Engineer: The target is a blue copper protein-like protein from Caryophyllales, and the site is a surface of loops bordered by strands and helices. The binder is a nanobody, and both chains are numbered sequentially.

Target: MNKKLSTIAISYITILIYLGYAQVISSKVYTVGDNHGWGPGNDYSKWAKGKTFYKGDILVFHYAEGYSVDEVDAKRFKKCDSTYSLYSATDGNSSITLKKSGVHYFIGGLFNECSQGMNLTLTVN

Starting binder: EVQLVESGGGLVQAGGSLRLSCVASGITIISSVLAWYRQPPGNERDWVATIRGSRTAYADSVKGRFTVSRDNAKNTLYLQMNSLEPEDTATYYCWDFRRRIWGQGTLVTVSS

Co-folded model of the target and the binder:
Amino acid sequence: MNKKLSTIAISYITILIYLGYAQVISSKVYTVGDNHGWGPGNDYSKWAKGKTFYKGDILVFHYAEGYSVDEVDAKRFKKCDSTYSLYSATDGNSSITLKKSGVHYFIGGLFNECSQGMNLTLTVN
Amino acid sequence: EVQLVESGGGLVQAGGSLRLSCVASGITIISSVLAWYRQPPGNERDWVATIRGSRTAYADSVKGRFTVSRDNAKNTLYLQMNSLEPEDTATYYCWDFRRRIWGQGTLVTVSS
Repeated sequence: MNKKLSTIAISYITILIYLGYAQVISSKVYTVGDNHGWGPGNDYSKWAKGKTFYKGDILVFHYAEGYSVDEVDAKRFKKCDSTYSLYSATDGNSSITLKKSGVHYFIGGLFNECSQGMNLTLTVN
Repeated sequence: EVQLVESGGGLVQAGGSLRLSCVASGITIISSVLAWYRQPPGNERDWVATIRGSRTAYADSVKGRFTVSRDNAKNTLYLQMNSLEPEDTATYYCWDFRRRIWGQGTLVTVSS
């Protein structure tokens, strides 16, 4: 009687431990630029330094009216070109889930802000 | 239906001038961020100039030669192109950043 209850309780504890480990590997949320937010005149390579990004992680962009966040490919990043974007938003509070491994590119794409430092490159594992 | 229609392209000799127009319908351009792009033959579209409110920005290759402007009463975006060079030969497109729409383009050919 007590042995069977102990075995059932250990099994439930083991299942709960595995469920807890699954929850620990859940996505992280990053606020791009921290308190500085997303805008021209900031160094986002410095912000990204020391961070490790995985699929399912979420980037949050906070920015003023008149700016955008655009996810673009490498070619368009080099040209600061937002006219073909994988993602584009102008709502001032944008959340982007990192769905693919590899290098991801983000720009401020409404005006000349990308060439003024409103750009970000990061690698997703 | 929202449309952008470019016009004013044509054949011009190097050193000449052209004025392109982009007439918008279904939107009011005063609240828009508008740009000119160009696609040289066999190449991708390149940014030329952008206007937002009273602010303008230009690609280095056209700075000082091209002027972007708009007439809100006519709902029209303009590109004044002066001192044209053969390298300016392209199809010119207007673009609305917020609505993410292109016009159909107008061809500019600059002969030497």

Analyst: The structures and binding effects here, however plausible, are computed rather than measured. Initially, the binder's CDRs cover target L110 and F111, its Y37, W95 and W102 surround target T83, and its E44 and D46 pair with target K75 and K79.

Engineer: What does the CDR3 substitution W95L do?

Analyst: Predicted affinity decreases sharply. Tryptophan rests against target T83, whereas the leucine mutant has no reliable placement. The broad ring probably supplies packing that leucine cannot.

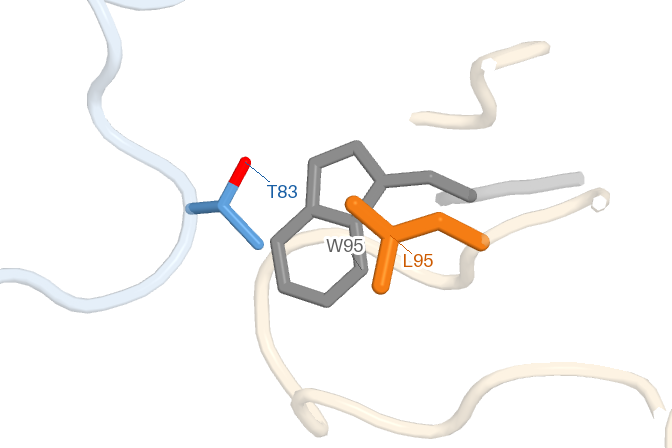
W95L beside target T83, with the old side chain gray, the new orange and the target blue. Only one of the repeated predictions is pictured each time, with dashes for its possible hydrogen bonds; some don't hold up in repeat predictions, and the text doesn't count them.

Engineer: And T50V+R52H+R100K?

Analyst: It comes out far behind in the prediction. Originally, binder T50 and R52 touch target F111, while R52 and R100 form salt bridges with target E113 and D70, respectively. The mutant's contacts are uncertain, and no single substitution can be blamed.

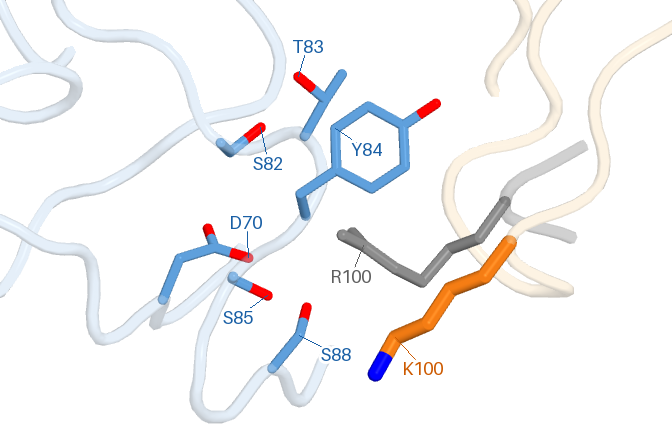
R100K among target D70, S82, T83, S85 and S88.

Engineer: What about T56I in CDR2?

Analyst: Predicted affinity is essentially unchanged, so the start remains the incumbent. Either side chain only grazes target F111, which may explain the indifference.

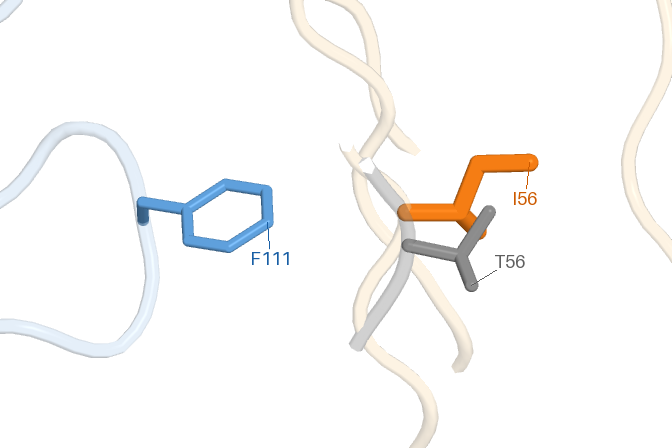
T56I near target F111.

Engineer: Next door, R55Y?

Analyst: It is predicted to bind worse. Arginine lies against target F111, and the tyrosine mutant finds no dependable pose. An aromatic ring apparently cannot replace that flexible, charged chain.

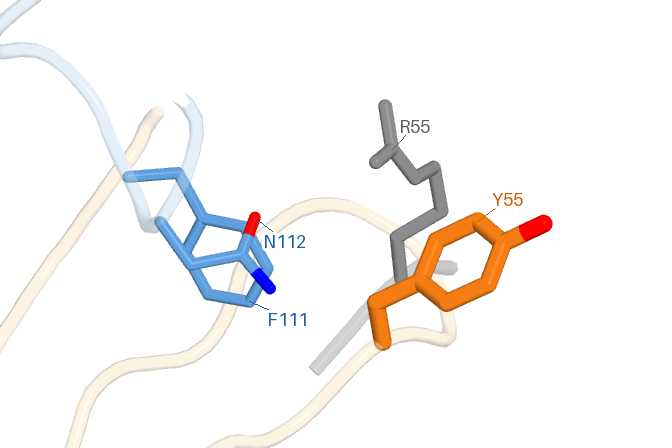
R55Y with target F111 and N112.

Engineer: How does F97M in CDR3 fare?

Analyst: It is less likely to bind, by the model. Phenylalanine covers target G109 and L110, perhaps fitting better than flexible methionine, whose contacts are unresolved.

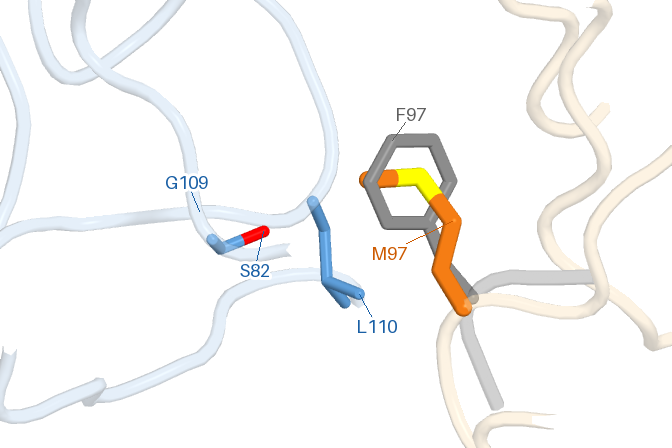
F97M beside target S82, G109 and L110.

Engineer: And R100L?

Analyst: It is predicted to bind far worse, with no clear pose. Arginine pairs with target D70 and hydrogen-bonds to target S85, S88 and the backbone of S82 and T83. Leucine's side chain offers this polar patch neither charge nor hydrogen bonds, a likely cause.

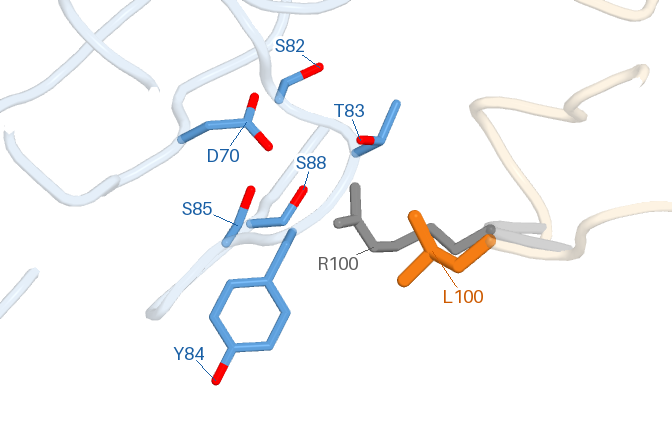
R100L laid onto the earlier pose, near target D70, S85 and S88.

Engineer: What about R55I+T56S+R100P?

Analyst: Predicted affinity decreases greatly, and the mutant cannot be placed reliably. It removes the arginines facing target F111 and D70, and proline may also distort CDR3, but these effects are inseparable.

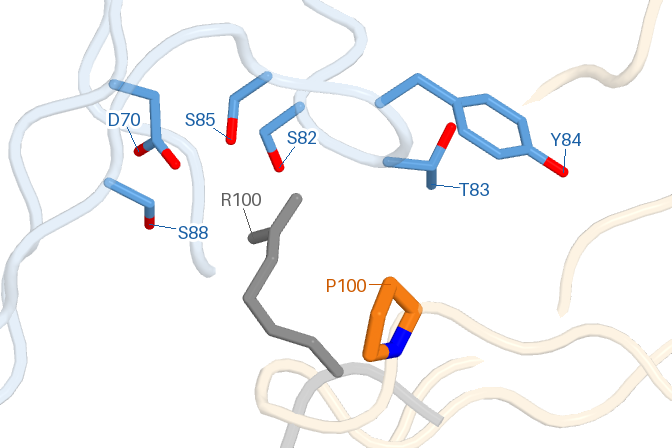
R100P with target D70, S82, T83 and S88.

Engineer: What happens with F97Y?

Analyst: It is predicted to bind better and becomes the incumbent. The ring still meets target L110, now also touches target D70 and T90, and hydrogen-bonds to D70. Tyrosine's hydroxyl seems suited to this boundary between greasy and polar surface. Elsewhere, binder W47, T50 and R52 gain contacts with target N112, L110 and E65, respectively, while binder R100 loses some.

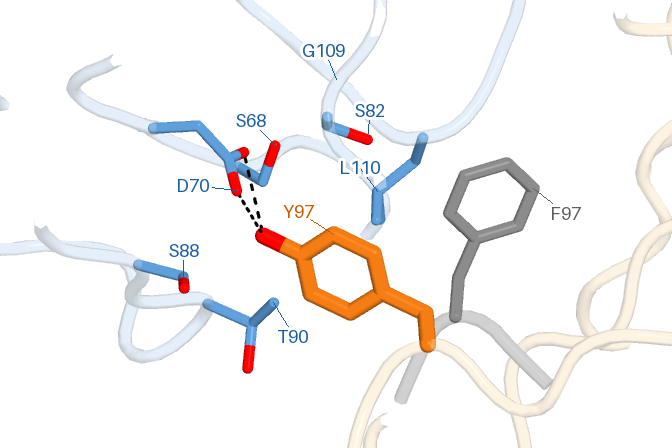
F97Y among target D70, T90 and L110.

Engineer: On that background, A57R in CDR2?

Analyst: It comes out far behind in the prediction, without a trustworthy pose. Alanine sits against target F111, where arginine probably lacks room.

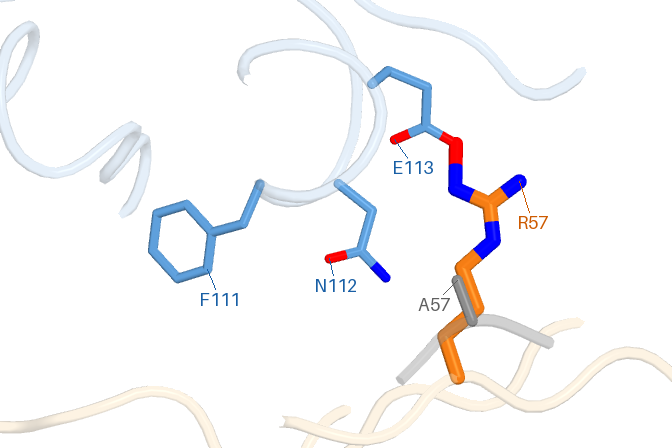
A57R near target F111, N112 and E113.

Engineer: And T50I+R55F+A57D?

Analyst: It is far less likely to bind, by the model. In the incumbent, T50 hydrogen-bonds to the target's L110 backbone and R55 pairs with target E113. The mutant's arrangement is unclear, but losing those polar groups or putting an acid beside target F111 could each hurt.

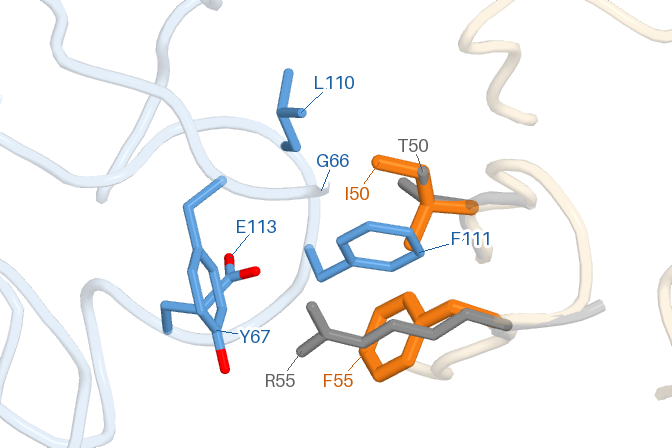
R55F and T50I laid onto the earlier pose, with target L110, F111 and E113.

Engineer: What does T50V do alone?

Analyst: Predicted affinity decreases steeply, and no convincing pose emerges. Threonine nestles against target L110 and F111. Valine has a similar shape but no hydroxyl, suggesting that the hydrogen bond matters in this background.

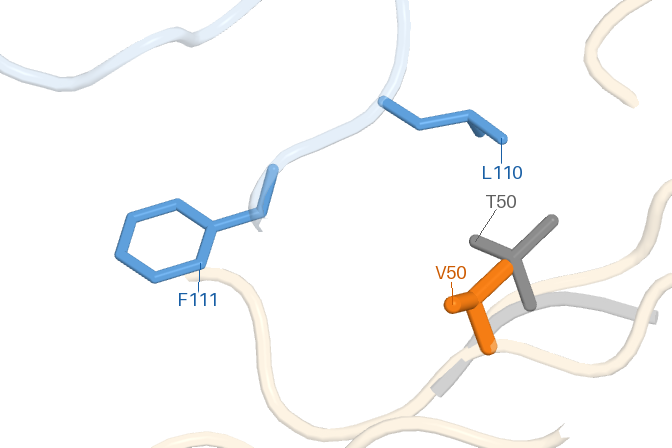
T50V beside target L110 and F111.

Engineer: How about A57G?

Analyst: It comes out ahead in the prediction, joining F97Y in the incumbent. Glycine only brushes target F111, where alanine presses against it. Binder R52 gains contact with target L110 and R100 regains a hydrogen bond to the target's T83 backbone, though their salt bridges to target E65 and D70 disappear. Removing the methyl may let the binder settle differently, but the contacts give no clear explanation.

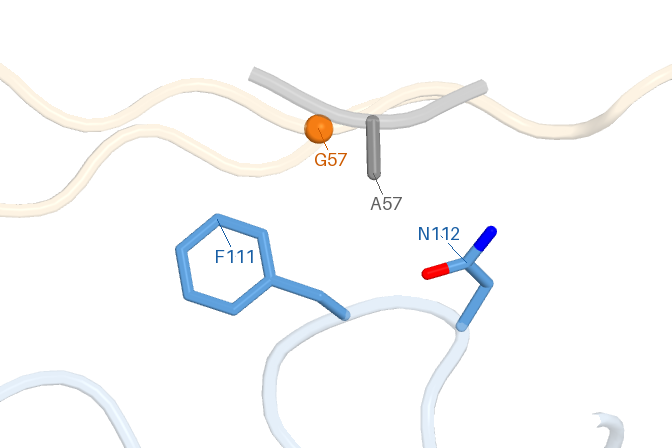
A57G near target F111 and N112.

Engineer: Then V33L+G57M+Y58L?

Analyst: It is predicted to bind much worse. In CDR1, leucine keeps valine's contact with target L110. Methionine reaches target F111 and N112, while binder position 58 loses its faint touch on N112. Binder R52 releases target L110, and R55 releases target G66 and Y67. Bulk at 57 may displace CDR2, though that is not isolated here.

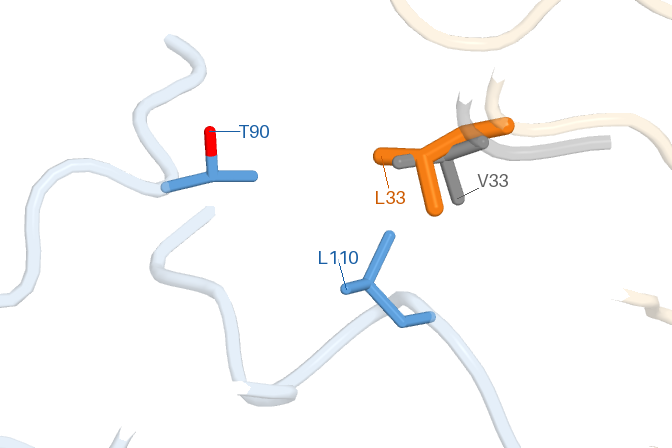
V33L with target T90 and L110.

Engineer: And G57K by itself?

Analyst: Predicted affinity decreases sharply. Glycine's light touch on target F111 gives way to an unresolved complex. As with arginine, a long, charged chain seems not to fit.

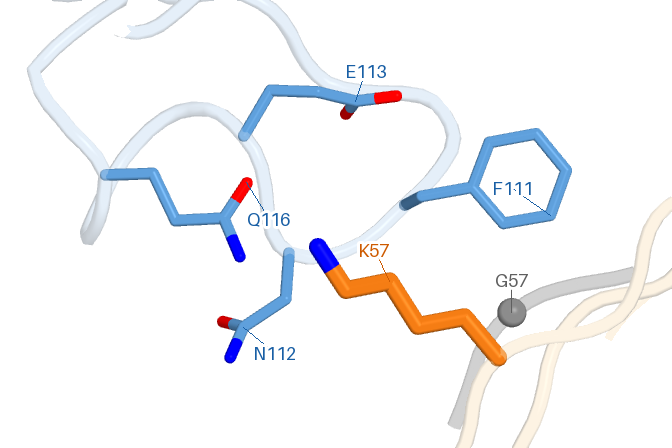
G57K near target F111, N112, E113 and Q116.

Engineer: What about R52E+Y58H+Y97K?

Analyst: It comes out far behind in the prediction. Lysine gains a salt bridge to target D70 and a hydrogen bond to target S82, but binder R100 loses its bonds to the target's S82 and T83 backbone. Glutamate merely skims target G66 and F111, without arginine's packing, and histidine makes no lasting contact. A new salt bridge evidently guarantees little.

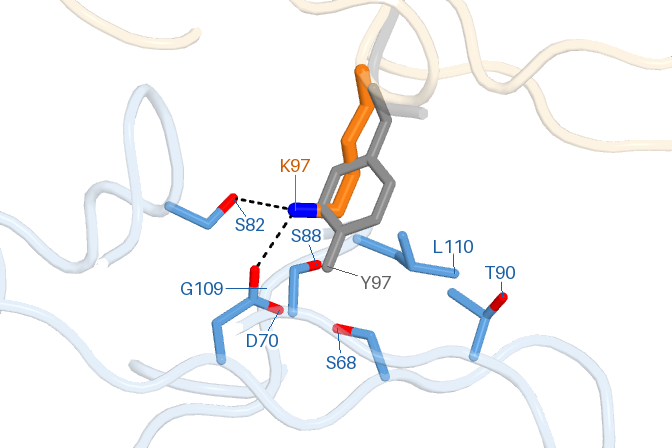
Y97K among target D70, S82 and L110.

Engineer: How does T50F+R52S+T56W fare?

Analyst: It is about level in the prediction, so the incumbent stays. Phenylalanine lacks threonine's hydrogen bond but still contacts target L110 and F111. Serine meets F111, tryptophan hardly does, and framework links to target K75 and K79 vanish. Aromatic packing or the accompanying substitutions may compensate for the missing hydroxyl.

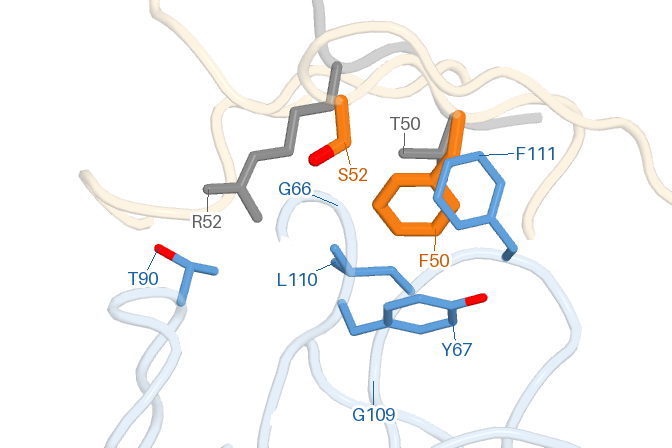
R52S and T50F beside target G66, L110 and F111.

Engineer: And the reversion Y97F?

Analyst: It is predicted to bind worse. The ring keeps target L110 but loses T90 and the hydrogen bond to D70, again pointing to the hydroxyl's value.

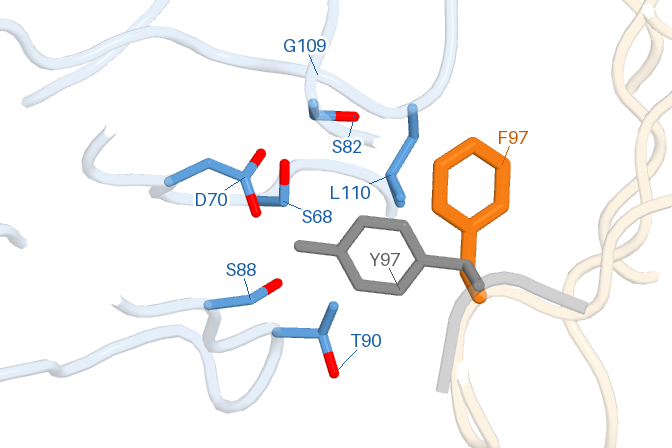
Y97F with target D70, T90 and L110.

Engineer: What about V33I+G53R+R100K?

Analyst: Predicted affinity increases, and all three substitutions enter the incumbent. Isoleucine retains target L110, while arginine forms a salt bridge with target E65 where glycine has no stable contact. Of R100's hydrogen bonds, lysine keeps only the one to target S88, and binder R52 loses target L110. The new salt bridge may outweigh those losses, but no mutant isolates it.

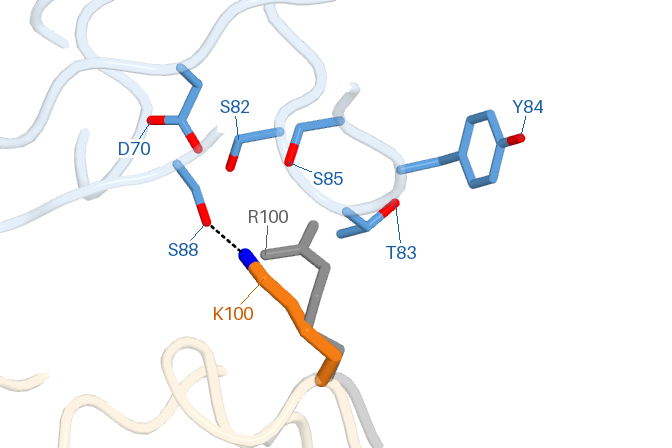
R100K near target D70, S82, T83, S85 and S88.

Engineer: Which design is best overall?

Analyst: The one carrying V33I+G53R+A57G+F97Y+R100K, predicted to bind far better than the start, with a confidently modelled interface.

Final binder: EVQLVESGGGLVQAGGSLRLSCVASGITIISSILAWYRQPPGNERDWVATIRRSRTGYADSVKGRFTVSRDNAKNTLYLQMNSLEPEDTATYYCWDYRRKIWGQGTLVTVSS

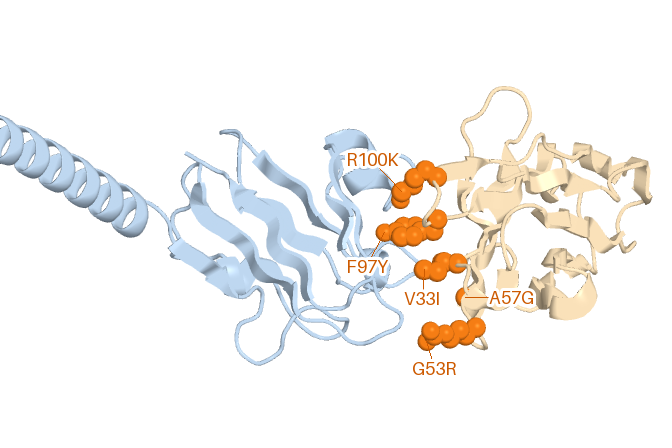
The final complex, with the target pale blue, the binder pale orange and side chains differing from the start as orange spheres.

Engineer: So what does this target want from a binder?

Analyst: The predictions favor an aromatic cluster, including binder W95, around target T83, and a tyrosine at 97 that joins target L110 to D70. Around target L110 and F111, they favor an aliphatic side chain at 33, threonine at 50 and glycine at 57. In the best design, arginines at 53 and 55 face target E65 and E113, and a basic hydrogen-bond donor at 100 reaches target S88.

They disfavor long side chains at 57, leucine at 95 or 100, tyrosine at 55, valine at 50 and loss of the hydroxyl at 97. Phenylalanine at 50 and lysine at 100 appear acceptable in particular combinations, but neither is established alone.